# Designing a minibinder against GTP pyrophosphokinase

The target is a bacterial GTP pyrophosphokinase.

Target sequence: MADLETAIAIATRAHKGQLDKGGYPYILHPLRVMMKQTSNAARMVAVLHDVVEDTDFTLQHLNDAGFSYDVLFAVEILTRKENESYSDYLRRVVTNPIARRVKLADIEDNMDLKRLPESFSERDINRMQRYRSAWEILRLAEQAHVDEPIPEIP

Starting minibinder: SEFRKLRIKNKKEAIKLLYQVLDIKKEMEENTDGDKAEKLQKKFDKKLEEARQQVAKYMEAARLFAEELAQ

Modelled complex:
Amino acid sequence: MADLETAIAIATRAHKGQLDKGGYPYILHPLRVMMKQTSNAARMVAVLHDVVEDTDFTLQHLNDAGFSYDVLFAVEILTRKENESYSDYLRRVVTNPIARRVKLADIEDNMDLKRLPESFSERDINRMQRYRSAWEILRLAEQAHVDEPIPEIP
Amino acid sequence: SEFRKLRIKNKKEAIKLLYQVLDIKKEMEENTDGDKAEKLQKKFDKKLEEARQQVAKYMEAARLFAEELAQ
């Protein structure tokens, strides 16, 4: 069974040479998201969450590395599909507690003003507004425990 | 207990409202210009506020139920 150190090693290799918009090594972003999680499964998902989307690594590569189903499924959920609207993507994310918590931290990291470029385009402003609405929807889903079954009302 | 029943009721309503918010968001993605886009934005903002208030009701009922169990 692949562990957290394996996930970090894979993410570091997969993101090698990639930079964020501020010119910093891209790997720092998934590491910051990982540090916000409270279980090792969530930490592994967090550090891997952009590997399939932003690199040549695939879900099959992660499966072959030996990650658990819970980790693989959450990474799959966090990987937006090719013709998927953002709202349909969010609908998938709200249903999985690991994916939801990772996406919340992901959005918070992307909105961190200390790491944003010195100038903002209209595209940057629109992206921040989309982040804000998604963040609030996911935060409310977390607070309402959307993923937990509703007990039968007598 | 009454707090258990209230918690369940408020959770069910909160989930319903959250999915309605997502439904409006999808409609907004399909209608980006003109008066319809403006009306959808107002509808989204109102529904999101309703969801926010209902989640707060759920959290309060959950807190009261948890206090009841701790006694």

All structures here are computer models, and their binding is predicted rather than measured.

## Polar and hydrophobic contacts on the first helix

Round 1 tries Glu29Asp on the binder's first helix, where Glu29 hydrogen-bonds to the target's Ser85 and Ser87. The change is predicted to make the design bind worse, so the starting sequence remains the parent, the best design so far and the basis for the next change. Asp29 still bonds to Ser87 but loses Ser85, and binder Lys25 lets go of target Leu90 and Ser133. The shorter side chain may shift how the helix sits.

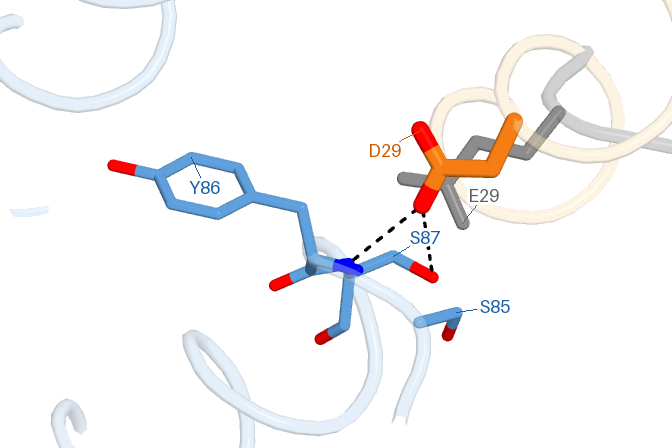
Glu29Asp, with the old side chain in gray, the new one in orange, and target Ser85, Tyr86 and Ser87 in blue. These views use one predicted model apiece and draw its polar contacts as dashes; a bond that most other predictions lack is treated as absent in the text.

Round 2 replaces the same serine-binding glutamate with its amide, Glu29Gln. With this applied, binding is expected to be much reduced. The binder gets no reliable placement, so there are no contacts to explain why.

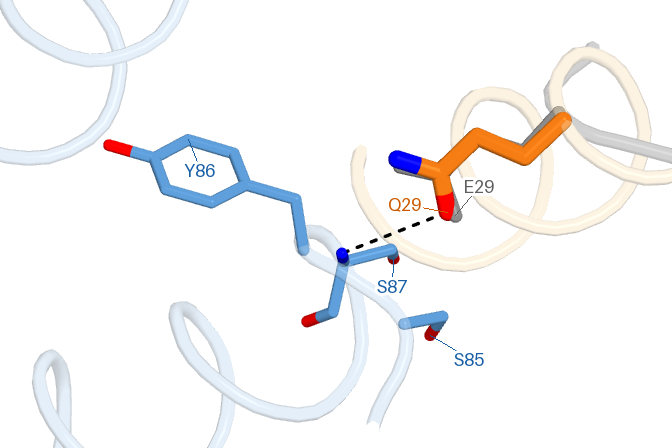
Glu29Gln beside target Ser85, Tyr86 and Ser87.

Round 3 makes Ile15Leu, where the isoleucine rests against Val146 in a target loop. The change is a large predicted setback for binding. The model cannot settle on a pose. Since the two side chains are equal in size, the position of the branch may matter.

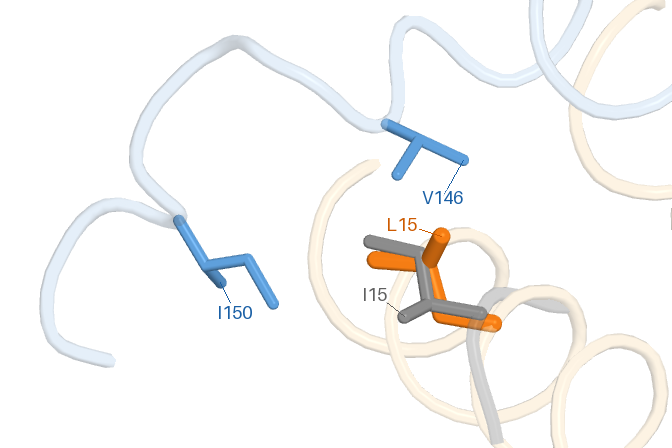
Ile15Leu laid onto the parent's pose, with target Val146 and Ile150.

## Facing the target's last helix

Round 4 moves to the binder's second helix with Met59Arg, replacing a side chain that lies against target Gln143. The computed verdict is much weaker binding. The binder docks differently, with Arg59 bonding to the backbone of target Leu116 and touching Glu118. A charged group may suit the original spot less well than methionine does.

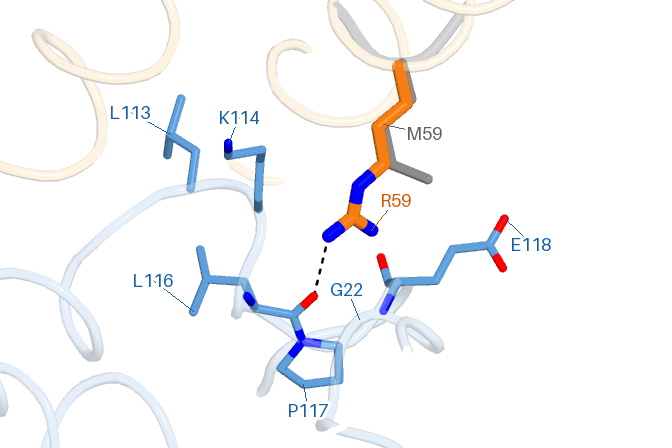
Met59Arg with the parent laid onto the new pose, near target Gly22, Leu113, Lys114, Leu116, Pro117 and Glu118.

Round 5 tries Val21Phe on the first helix, where valine meets target Ile137. If this change is made, binding is predicted to fall sharply. Phe21 still touches Ile137, but binder Phe44 no longer does, and binder Leu22 and Leu48 lose target Leu90 and Glu136, respectively. The ring probably props the surfaces apart.

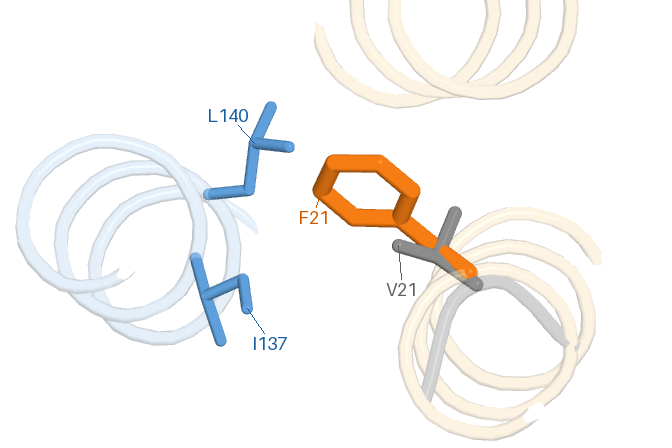
Val21Phe beside target Ile137 and Leu140.

Round 6 makes Ala14Tyr, where the alanine only grazes target Ala144. The model has this variant binding worse. Tyr14 makes fuller contact with Ala144, but binder Lys11 loses target Glu148 and Ile150, and binder Leu22 loses target Leu90. The added bulk seems to cost more than it gains.

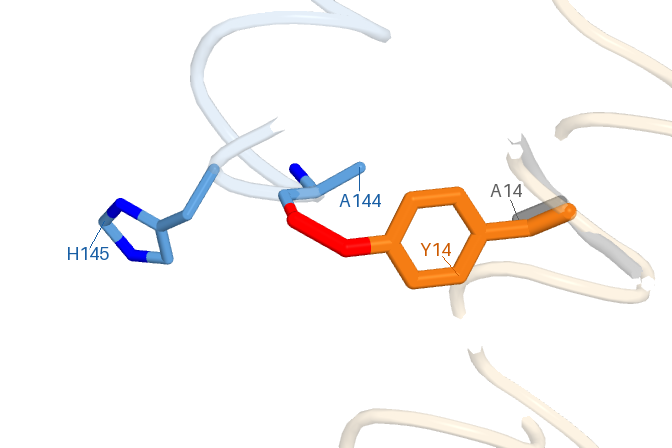
Ala14Tyr beside target Ala144 and His145.

## Along the target's C-terminal loop

Round 7 puts a polar group in place of the isoleucine touching target Val146, with Ile15Gln. Predicted binding is reduced. The binder takes another pose, in which Gln15 meets target Leu113. An amide is probably a poor partner for the hydrophobic Val146.

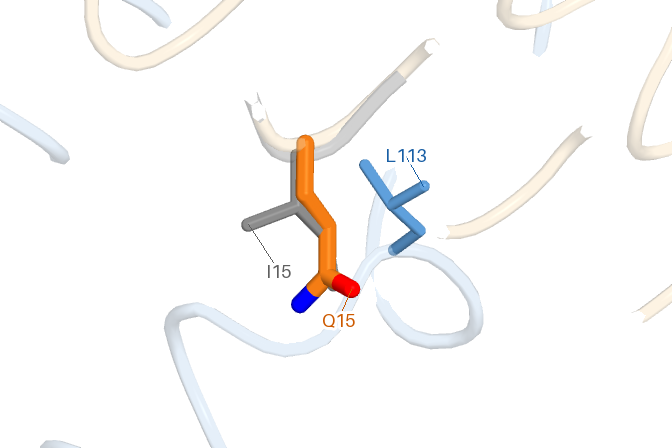
Ile15Gln with the parent laid onto the new pose, beside target Leu113.

Round 8 reverses a charge with Lys11Glu. The lysine hydrogen-bonds to the target backbone at His145 and Glu148 and lies against His145 and Ile150. This is a major setback for modelled binding, and no dependable pose emerges. Glutamate cannot donate hydrogen bonds to backbone carbonyls, and this acidic loop may also repel it.

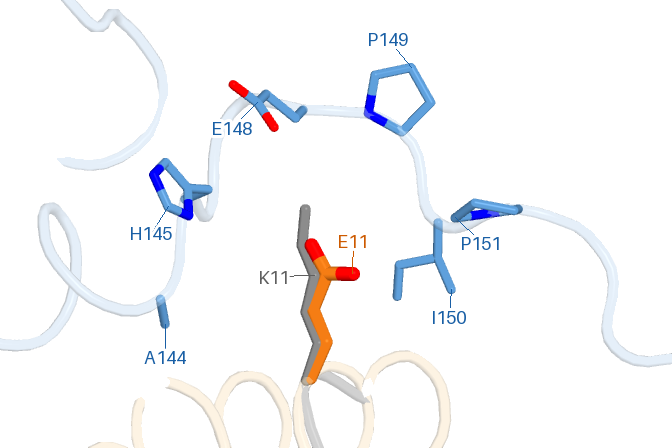
Lys11Glu laid onto the parent's pose, with target Ala144, His145 and Glu148 through Pro151.

Round 9 swaps that backbone-binding lysine for a short, neutral residue, Lys11Asn. The predicted verdict is weaker binding. Asn11 only brushes target Ala144 and His145, while binder Lys12 loses target Ile150 and binder Tyr58 loses His145. Asparagine can donate hydrogen bonds but appears to lack the reach.

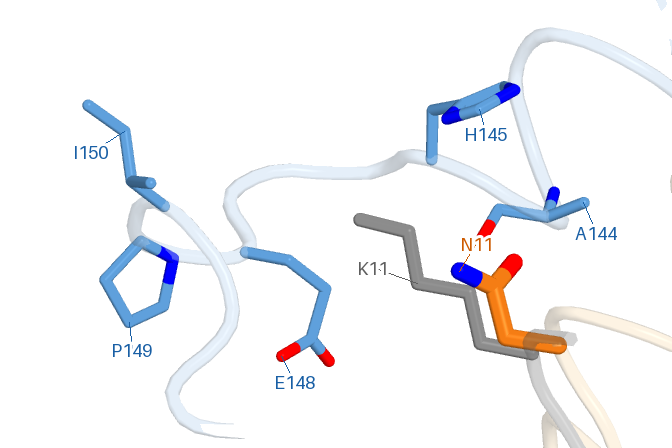
Lys11Asn near target Ala144, His145 and Glu148 through Ile150.

Round 10 tries Lys11Phe, placing a ring where lysine both bonds to the loop and leans on it. Binding is expected to drop steeply. The binder's placement becomes uncertain, suggesting that hydrophobic bulk cannot replace the lysine's charge and hydrogen bonds.

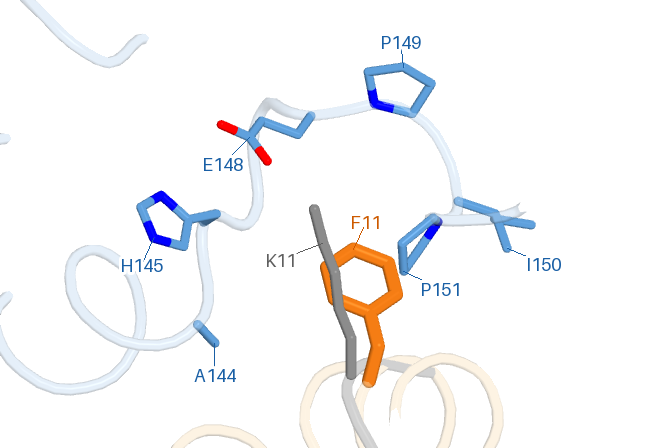
Lys11Phe near target Ala144, His145 and Glu148 through Pro151.

Round 11 revisits the contact with target Val146 through Ile15Met. The change makes the design bind worse in the model. The pose shifts, bringing Met15 against target Leu113. Taken with leucine and glutamine, this suggests that the site favors isoleucine's particular shape, branched close to the backbone.

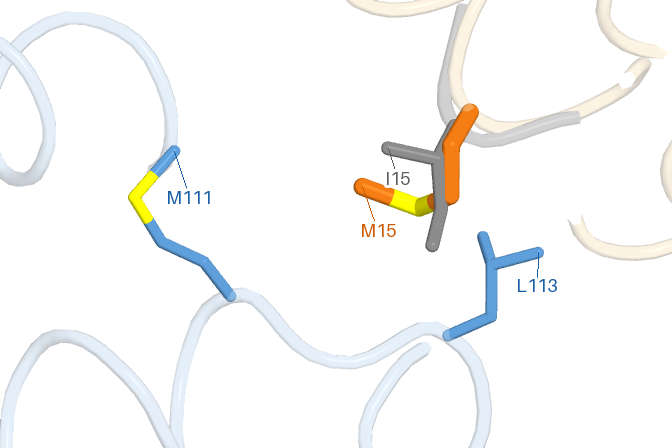
Ile15Met with the parent laid onto the new pose, near target Met111 and Leu113.

## Around the target's Ser87 and Arg91

Round 12 makes Glu29Leu, replacing the glutamate that bonds to target Ser85 and Ser87. With this applied, predicted binding is enhanced, and the variant becomes the parent. Leu29 only skims target Ser85, Tyr86 and Ser87, but the backbone of binder Leu22 gains a hydrogen bond to Ser87. Losing the charge cannot be the whole reason, since glutamine does that too. A nonpolar, helix-favoring residue may let the helix settle better, though the contacts leave this open.

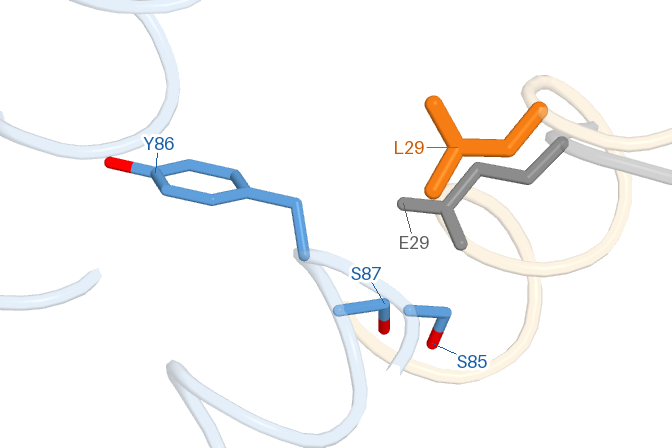
Glu29Leu beside target Ser85, Tyr86 and Ser87.

Round 13 applies Tyr19Phe to the new parent, removing the hydroxyl from a ring that lies against target Arg91. This is a severe setback for predicted binding. The binder adopts a different pose, with Phe19 against target Met111, Arg132 and Trp135. The tyrosine shows no hydrogen bond to the target, so its contacts do not explain so large an effect.

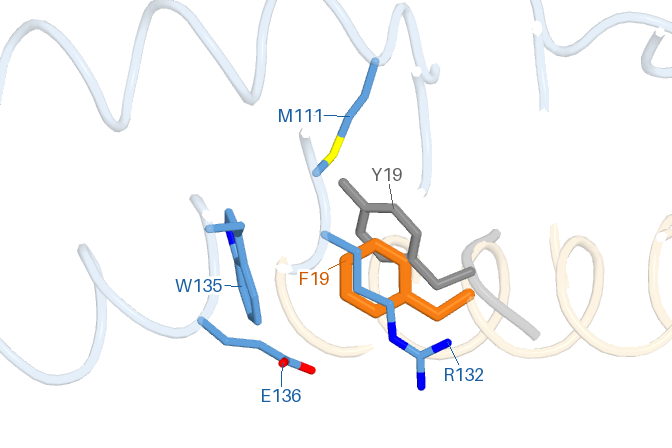
Tyr19Phe with the parent laid onto the new pose, near target Met111, Arg132, Trp135 and Glu136.

## Charged residues across the interface

Round 14 tries Arg52Glu on the second helix, where arginine forms a salt bridge with target Glu136 and touches Leu140. The computed verdict is far weaker binding. Glu52 keeps Leu140 but loses the bridge, and binder Ile8 parts from target Pro151. Placing one acid near another probably turns attraction into repulsion.

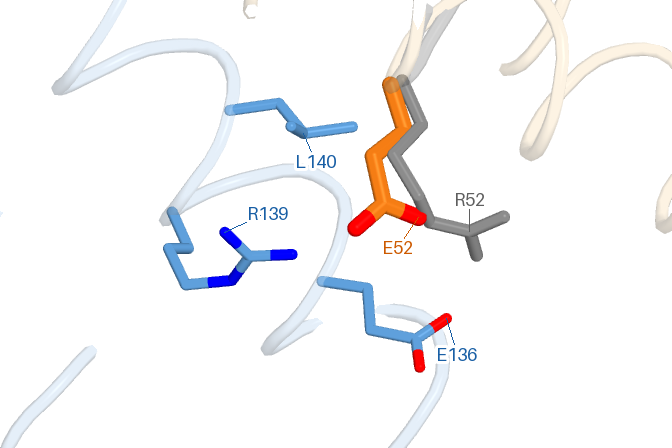
Arg52Glu near target Glu136, Arg139 and Leu140.

Round 15 makes Asp23Tyr, replacing the salt-bridge partner of target Arg91. If this is applied, binding is predicted to go down sharply. Tyr23 touches target Ile153, and the loop contacts rearrange. Binder Ile8 loses target Pro151 and Ile153, while binder Lys11 trades its bond to target Glu148 for a salt bridge with Asp147. The new contacts apparently cannot make up for the lost ones.

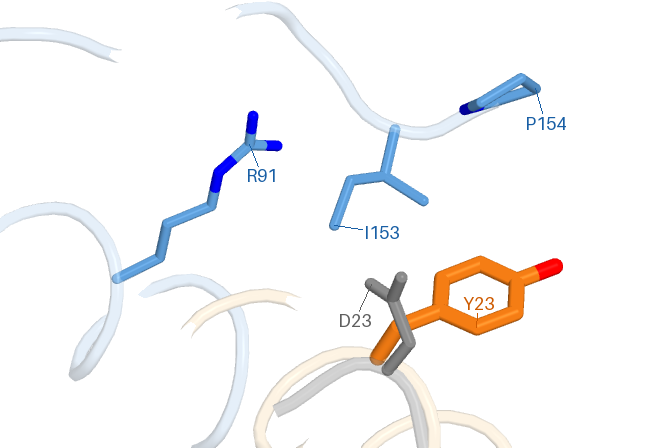
Asp23Tyr near target Arg91, Ile153 and Pro154.

Round 16 tries Lys11Arg, at the lysine that bonds to the backbone of target His145 and Glu148. The change is predicted to make the design bind better, and it is kept. Arg11 retains those bonds and adds others to the backbone of target Ala144 and Pro149. Binder Lys5 now reaches target Ile153, and binder Tyr19 gains target Val94 and Val146. Arginine keeps the length and positive charge that glutamate, asparagine and phenylalanine lack, and its broad guanidinium group likely engages more of the loop's carbonyls.

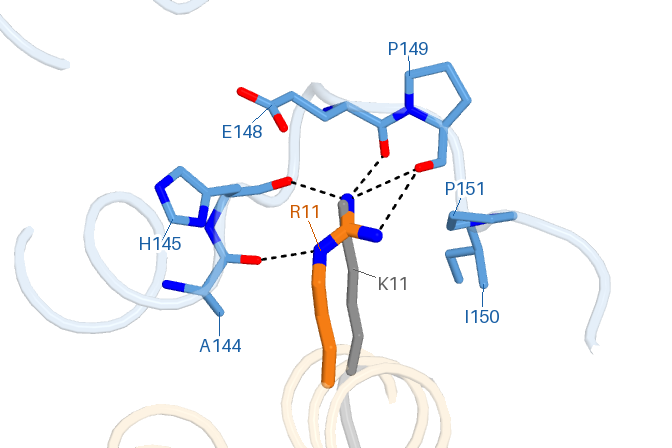
Lys11Arg near target Ala144, His145 and Glu148 through Pro151.

## The interface as a whole

The best design overall is Lys11Arg/Glu29Leu. Its interface is modelled with confidence, and it is predicted to bind better than the starting design.

Final sequence: SEFRKLRIKNRKEAIKLLYQVLDIKKEMLENTDGDKAEKLQKKFDKKLEEARQQVAKYMEAARLFAEELAQ

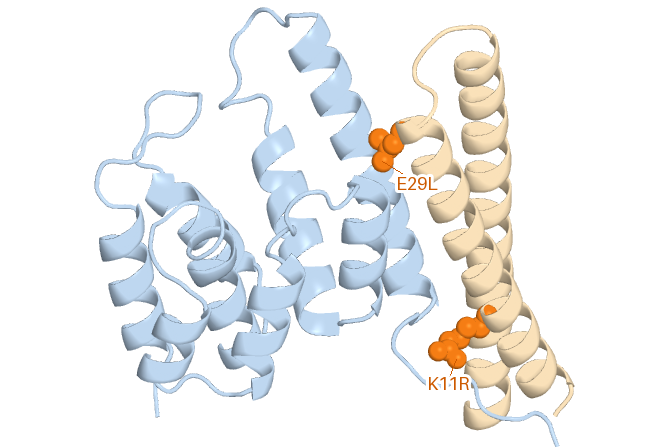
The final complex, with the target in pale blue, the binder in pale orange, and the Lys11Arg/Glu29Leu side chains as orange spheres.

Against the target's C-terminal loop, the predictions favor a long, positive hydrogen-bond donor at binder position 11, with arginine the best of those tried, and isoleucine at 15. They also favor tyrosine at 19 and complementary charges, with binder Asp23 facing target Arg91 and binder Arg52 facing target Glu136. At position 29, on the rim, leucine is preferred even though it makes little contact.

The middle of the modelled interface is hydrophobic, with binder Leu18, Val21, Leu22, Phe44 and Val55 covering target Leu90, Ile137 and Leu140. Of these, only Val21 is varied, so the case for the others rests on their contacts. The predictions argue against large rings at binder positions 14 and 21, arginine at 59, and breaking either of those salt bridges. They also caution against assuming that a similar residue is a safe one, since Ile15Leu, Tyr19Phe and Glu29Gln each carry a large predicted cost.